# Designing a minibinder against a Rickettsia SsrA-binding protein

The target is SsrA-binding protein from an unclassified Rickettsia.

Target sequence: MKLIAQNKKSQYNYFFELKIEVGIVLTGSEIKSIRNNGINIDNSYIAIQGYDVLLYHSHIKEYFFSSKFNHSPERIRNLLLHKKEIRNLSGKVNVKGYSLIPISVYFNNKNLVKVEIGLAKGKKLFDKRNIIKQRDWEREQNKLFKEKMRKENE

Starting binder: SLDDEIFDVAEDLQEALQQNANGEIDLATIKRKYKKAKSLAEEFEEELEEEEAAGDGDGDDDDGEADRSYLSILKQKLANSGERIEELESQ

Structure prediction before any mutation:
């Protein structure tokens, strides 16, 4: 296994009740970029919406040699989990004070990108998650505002 | 179980997409894996419809709803893979 990225705060700020390895849905340009530039997960968090498990704020630089099918660097990314895993995590993450965070990203023995995620509890995690969620909401509103202003000026 | 089979094939398809981006496998292999995953998703949907048509589904109703929700998510991920395949074909 070859480590690509580690969330440096994951071990110092949190108690992990559960850790699992999961898959991640990546575009071709993202896979190529990870090999050259890595991925940044320091501000990442994971949300479960029904059976959709979504990784927010993972940053993958655009791939220099992609011309038409490059990715948005902080695109929301799907994680691949078994039905039973999603059910288990969804029930546990609804308990006050628990959050789901990415711990590390690595190449497995088959040279495939995998993510280790963990169910975490901690006062610092709770505060940071709320701040990040508020920043996500603010960024989403700013994105819609900028898009609206660009269309009006064109 | 059939939902585990679909997951395994969907994961195998995602792995194949990564291997193709690495130059390790060709597009024809990905298309075969995609067709297999799609066929299994259709089979799972048919199994759920047969259980509903039997009228005695007699398992928990929550399990049936959860299975359809999970199938819907898997089908969405397969559709995204189909779009990726179309992009590769256009290159």
């Amino acid at each position: 296994m070859k480590l690509i990225a580690q969330n440096k705060k994951s071990q110092y700020n949190y108690f992990f009740e559960l850790k699992i390895e999961v898959g991640i849905v990546l575009t071709g340009s993202e896979i190529k970029s990870i090999r050259n530039n890595g991925i940044n997960i320091d501000n990442s968090y994971i949300a479960i919406q029904g059976y959709d498990v979504l990784l927010y704020h993972s940053h993958i630089k655009e791939y220099f040699f992609s011309s038409k099918f490059n990715h948005s660097p902080e695109r929301i990314r799907n994680l691949l989990l078994h039905k039973k895993e999603i059910r288990n995590l969804s029930g546990k993450v609804n308990v006050k004070g628990y959050s789901l965070i990415p711990i590390s990203v690595y190449f497995n023995n088959k040279n495939l990108v995998k993510v280790e995620i963990g169910l975490a509890k901690g006062k610092k995690l709770f505060d940071k998650r709320n701040i990040i969620k508020q920043r996500d909401w603010e960024r989403e509103q700013n994105k819609l505002f900028k898009e609206k202003m660009r269309k009006e000026n064109e | 179980s059939l939902d585990d089979e679909i997951f395994d094939v969907a994961e195998d398809l995602q792995e194949a997409l990564q291997q193709n981006a690495n130059g390790e496998i060709d597009l024809a292999t990905i298309k075969r894996k995609y067709k297999k995953a799609k066929s299994l998703a259709e089979e799972f949907e048919e199994e759920l419809e047969e259980e509903e048509a039997a009228g005695d589904g007699d398992g928990d109703d929550d399990d049936g709803e959860a299975d359809r929700s999970y199938l819907s998510i898997l089908k969405q991920k397969l559709a995204n893979s189909g779009e990726r395949i179309e992009e590769l074909e256009s290159q």

All structures and binding outcomes here are computed rather than measured, and the rankings reflect a model's prediction of how good each interface is.

1. N22L changes an asparagine in the binder's first helix that hydrogen-bonds to the target's Arg35. The candidate ranks better than the starting design and becomes the current lead. Leu22 lies against the target's Arg35 and Asn111, and the binder shifts, bringing its Leu17 onto the target's Ile31 but losing the salt bridge from its Glu15 to the target's Lys114. Leucine may suit the nonpolar stem of the arginine, though the shift could also contribute.

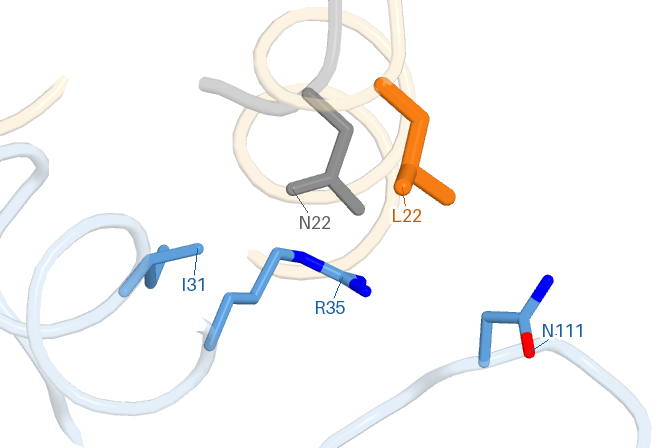
N22L beside the target's Ile31, Arg35 and Asn111, with the old side chain in gray, the new one in orange and target residues in blue. The close-ups each come from a single predicted structure, whose polar contacts are dashed; only those that persist from model to model count as bonds in the text.

2. The binder's Phe7, also in helix 1, rests on the target's Leu80, Leu81 and His82. With F7L, the candidate scores far below the current lead and is set aside. Leu7 reaches the same residues, but the binder moves and its Leu17 leaves the target's Ile31. A flat aromatic ring probably covers this patch more fully than a smaller, branched side chain.

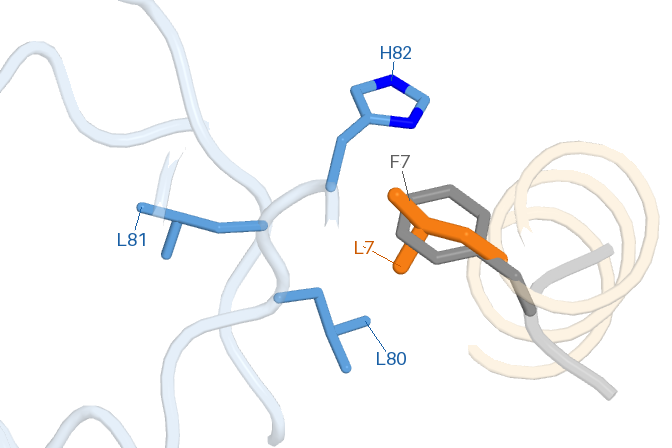
F7L with the target's Leu80, Leu81 and His82.

3. S69P replaces a serine in helix 3 that touches the target's Tyr51 and hydrogen-bonds to both its backbone and the neighboring Asp52. This candidate ranks lower, and the mutation is dropped. Pro69 still meets Tyr51, in a shifted pose, but forms neither bond. Proline has no hydroxyl or backbone NH to donate a hydrogen bond, so lost polar contacts and a strained helix are both plausible causes.

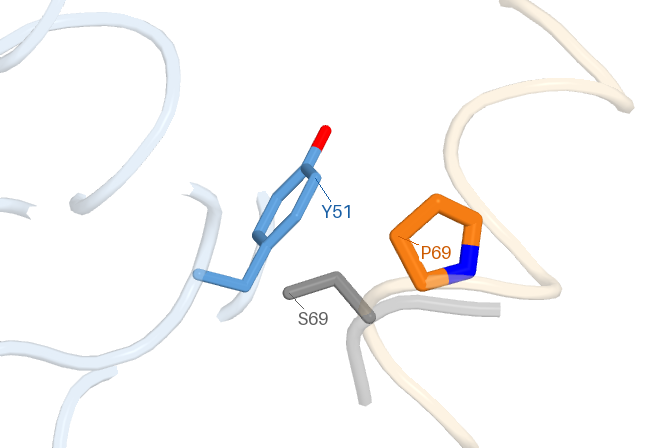
S69P near the target's Tyr51, with the old binder overlaid on the new pose.

4. A21V enlarges a helix 1 alanine that only grazes the target's Ile31 and Lys32. The result ranks far worse, so alanine stays. Val21 makes fuller contact with both, yet the binder is displaced, and its Glu11 and Leu17 come away from the target's Leu80 and Ile31, respectively. The gap may be too tight for a branched side chain, showing how added contact at one position can cost more elsewhere.

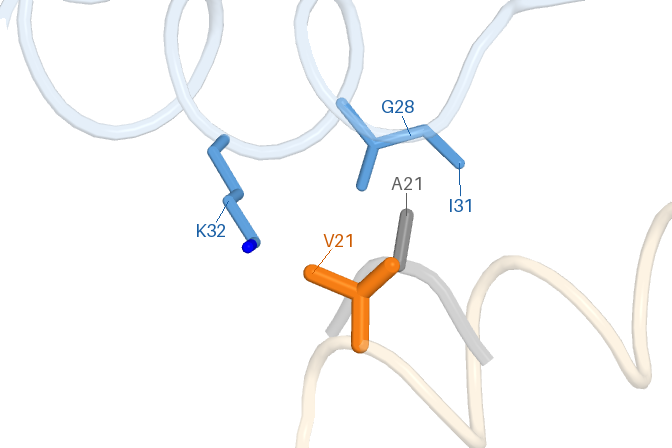
A21V near the target's Gly28, Ile31 and Lys32, with the old binder overlaid on the new pose.

5. Gln18, in the binder's first helix, lies against the target's Ile31 and Leu112 and hydrogen-bonds to the backbone of its Val113. Q18R scores far below the current lead and is not kept. The model cannot place this candidate with confidence, so its contacts cannot be interpreted. One possibility is that the longer, charged arginine cannot reproduce glutamine's fit against the backbone.

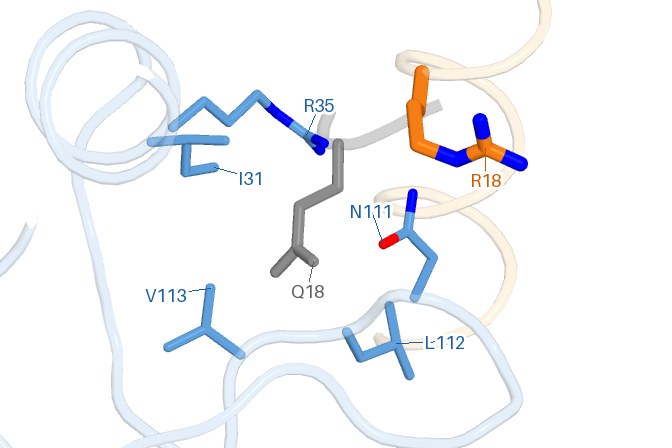
Q18R with the target's Ile31, Arg35, Asn111, Leu112 and Val113.

6. I73S puts a small polar residue in helix 3, where isoleucine contacts the target's Asn78 and Leu80. The candidate ranks higher and takes over as the current lead. In a shifted pose, Ser73 sits against the target's Tyr51 and hydrogen-bonds to its backbone and to Asp52, as the binder's Ser69 did before. The binder's Glu15 also regains its salt bridge to the target's Lys114. The hydroxyl seems well matched to this polar spot, although the repositioning may account for part of the gain.

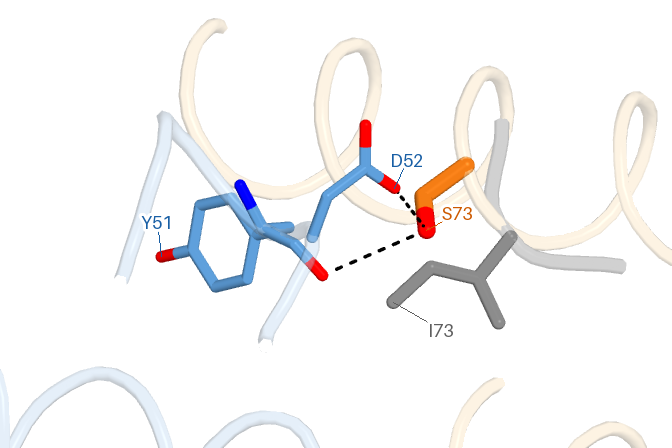
I73S near the target's Tyr51 and Asp52, with the old binder overlaid on the new pose.

7. F7Y adds a hydroxyl to the binder ring that sits on the target's Leu80, Leu81 and His82. It ranks worse than the current lead, which keeps phenylalanine. Tyr7 retains those neighbors, but the binder's Gln14 loses the target's Leu80, and the Glu15 salt bridge to the target's Lys114 breaks. Taken with F7L, this suggests that the patch prefers a ring without a polar tip.

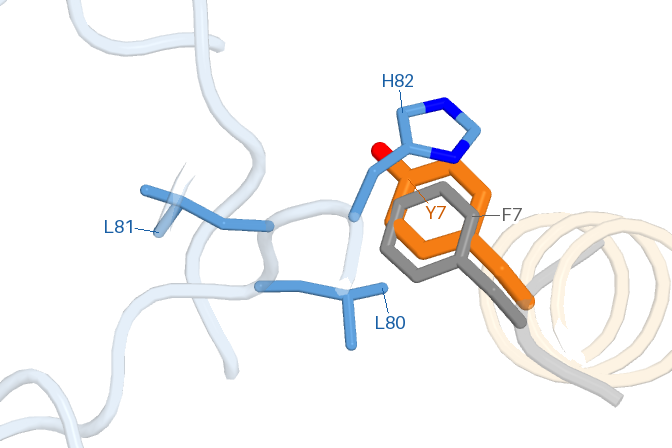
F7Y with the target's Leu80, Leu81 and His82.

8. Q18W substitutes tryptophan for the binder glutamine that contacts the target's Ile31 and Leu112 and bonds to the Val113 backbone. The candidate ranks far lower and is discarded. Trp18 presses on Ile31 and Val113 without that hydrogen bond, and the binder's Glu15 again loses the target's Lys114. Both replacements at position 18 are larger than glutamine, so the site appears to need a slim amide that can pair with the backbone.

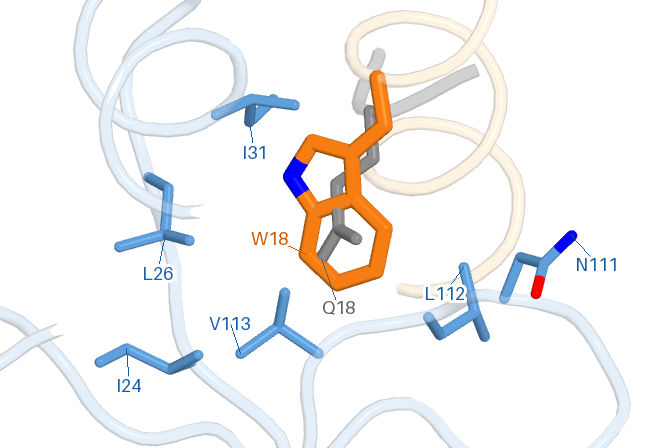
Q18W with the target's Ile24, Leu26, Ile31, Asn111, Leu112 and Val113.

9. The binder's Gln14, in helix 1, lies across the target's Val25 and Leu80. Q14M scores above the current lead and is carried forward. Met14 has the same partners, while the binder's Ala21 slips off the target's Ile31. Methionine offers similar reach and flexibility without a polar amide, which likely makes it cheaper to bury against these hydrophobic side chains.

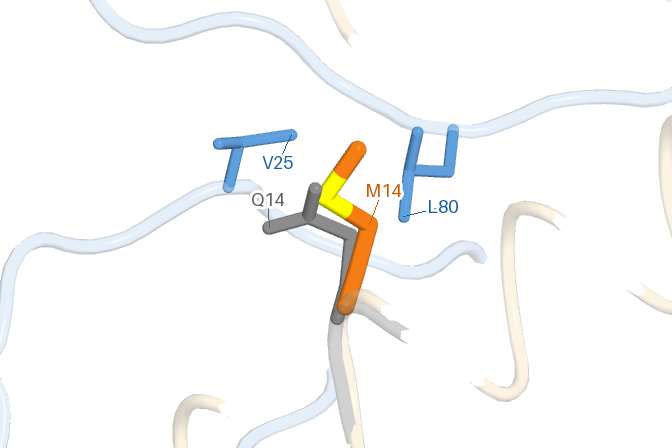
Q14M with the target's Val25 and Leu80.

10. Y70E exchanges a helix 3 tyrosine for glutamate. The tyrosine touches the target's Tyr51, His82, Lys83 and Ile86 and hydrogen-bonds to the backbone of its Leu81. The candidate ranks far worse, and the current lead stands. Glu70 contacts only Lys83, forming a salt bridge, while the binder's Ser73 and Lys77 lose their bonds to the target's Tyr51 and Asp52, respectively. A charge pair apparently cannot replace a ring that fills the site and may steady the neighboring contacts.

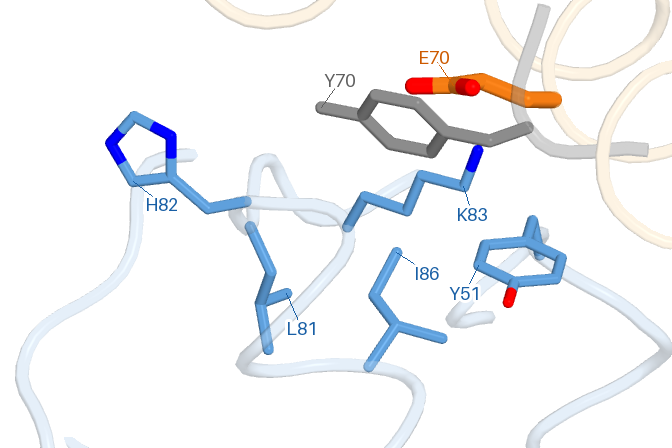
Y70E with the target's Tyr51, Leu81, His82, Lys83 and Ile86.

11. Near the end of helix 3, the binder's Glu87 leans on the target's Phe69. E87P yields a candidate that scores far below the current lead, so glutamate remains. Pro87 makes no lasting contact with the target. Proline may distort the helix as well as fall short of Phe69, and this mutation cannot separate the two effects.

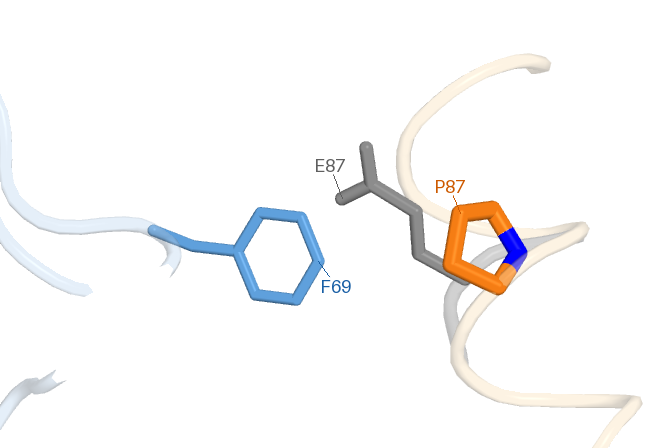
E87P with the target's Phe69.

12. E15I alters the helix 1 glutamate that rests on the target's Leu112 and pairs with its Lys114. The candidate ranks much lower and goes no further. Ile15 keeps Leu112 but cannot form the salt bridge, and the binder's Met14 and Gln19 lose the target's Leu80 and Leu112, respectively. Glutamate probably fits because its carbon stem meets the leucine while its charge meets the lysine.

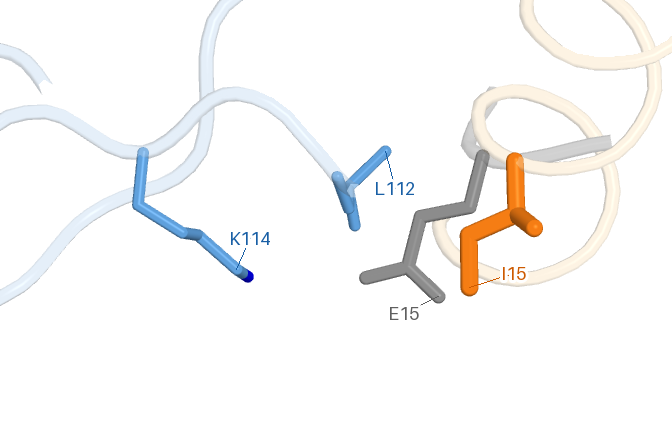
E15I with the target's Leu112 and Lys114.

13. N80F places an aromatic ring in helix 3, at an asparagine with no consistent target contact. This candidate ranks better and is adopted as the current lead. The binder's Phe80 settles against the target's Val25, Leu26, Thr27 and Arg75, and the binder's Ala21 returns to the target's Ile31. The ring likely helps by covering surface that the shorter asparagine left unused, next to the patch under the binder's Met14.

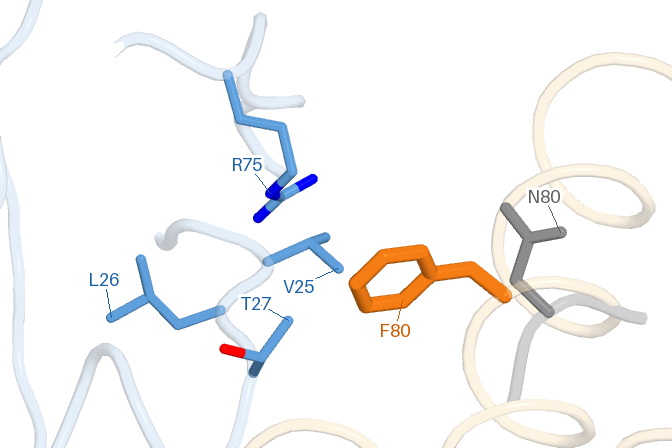
N80F with the target's Val25, Leu26, Thr27 and Arg75.

14. I30L changes a helix 2 residue that has no regular contact with the target. The candidate ranks about level with the current lead and is not retained. Leu30 also stays clear of the target, as expected for a conservative swap away from the interface. The salt bridge from the binder's Lys77 to the target's Asp52 disappears, for no evident reason and at little apparent cost.

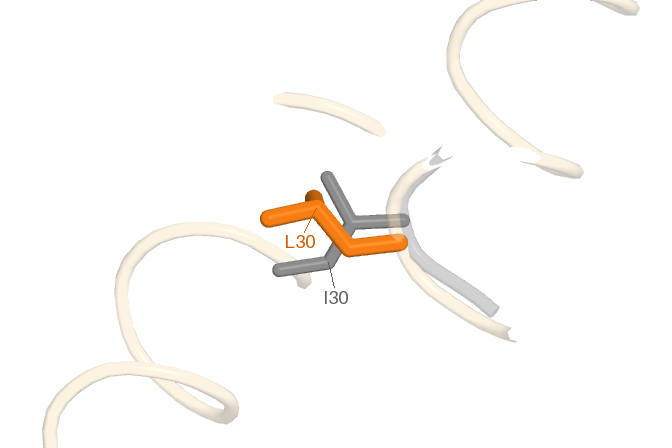
I30L, with no target residue near enough to be drawn.

15. Arg84, in the binder's third helix, lies against the target's Thr27. R84Q leaves the ranking essentially unchanged, and the current lead keeps arginine. Gln84 touches the same threonine, suggesting that this contact depends little on positive charge.

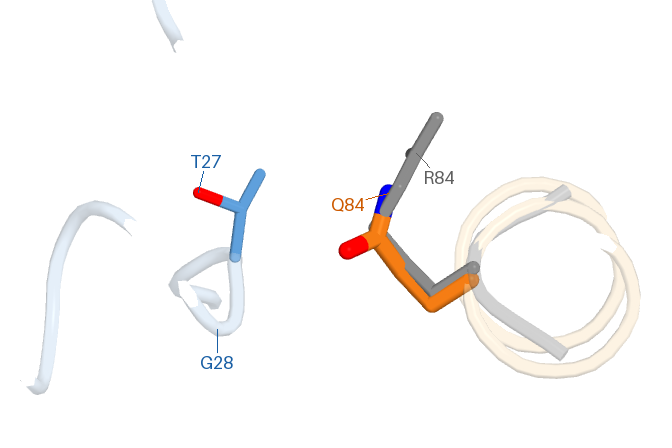
R84Q with the target's Thr27 and Gly28.

16. S90A removes the hydroxyl from a serine at the end of helix 3 that just brushes the target's Phe69. The candidate scores about the same as the current lead and is not taken forward. Ala90 does rest on Phe69, but a methyl group at the edge of the interface probably buries too little surface to matter.

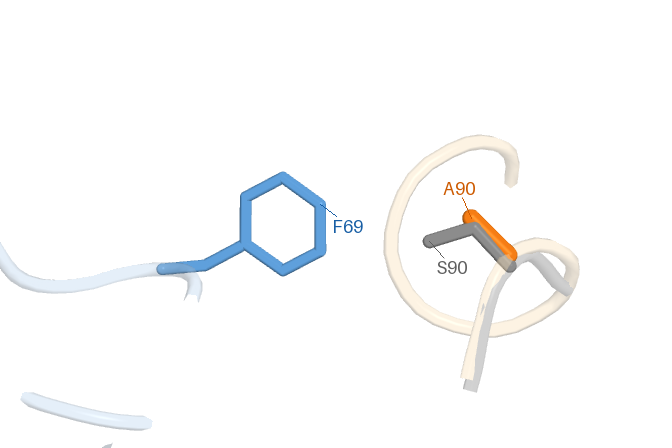
S90A with the target's Phe69.

The best design overall is candidate 13, which combines N22L, I73S, Q14M and N80F. It ranks far better than the starting design, and its interface is predicted with confidence.

Final binder: SLDDEIFDVAEDLMEALQQNALGEIDLATIKRKYKKAKSLAEEFEEELEEEEAAGDGDGDDDDGEADRSYLSSLKQKLAFSGERIEELESQ

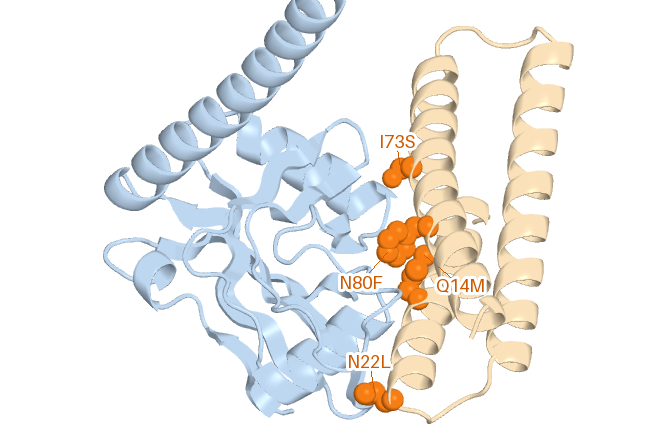
The whole final complex, with the target in pale blue, the binder in pale orange and side chains that differ from the start as orange spheres.

The predictions favor a binder that engages this target through helices 1 and 3, with nonpolar side chains sized to each patch. These are phenylalanine at position 7 on the target's Leu80 to His82, methionine at 14 on its Val25 and Leu80, and phenylalanine at 80 on its Val25 to Thr27 and Arg75. Near the target's Ile31, where leucine at binder position 22 ends up, position 21 is best kept as small as alanine.

The favored polar residues have specific partners. The binder's Gln18, Tyr70 and Ser73 hydrogen-bond to the target backbone at Val113, Leu81 and Tyr51, respectively, with Tyr70 also supplying broad aromatic contact and Ser73 also bonding to the target's Asp52. Acidic side chains at binder positions 11 and 15 meet the target's Lys114, and those at 3 and 67 meet its Lys83, though of these only position 15 is tested.

The modelled results argue against leucine or tyrosine at binder position 7, extra bulk at 18 or 21, giving up the charge at 15 or the ring at 70, and proline at 69 or 87 in helix 3. Mild substitutions at 30, 84 and 90 make little predicted difference.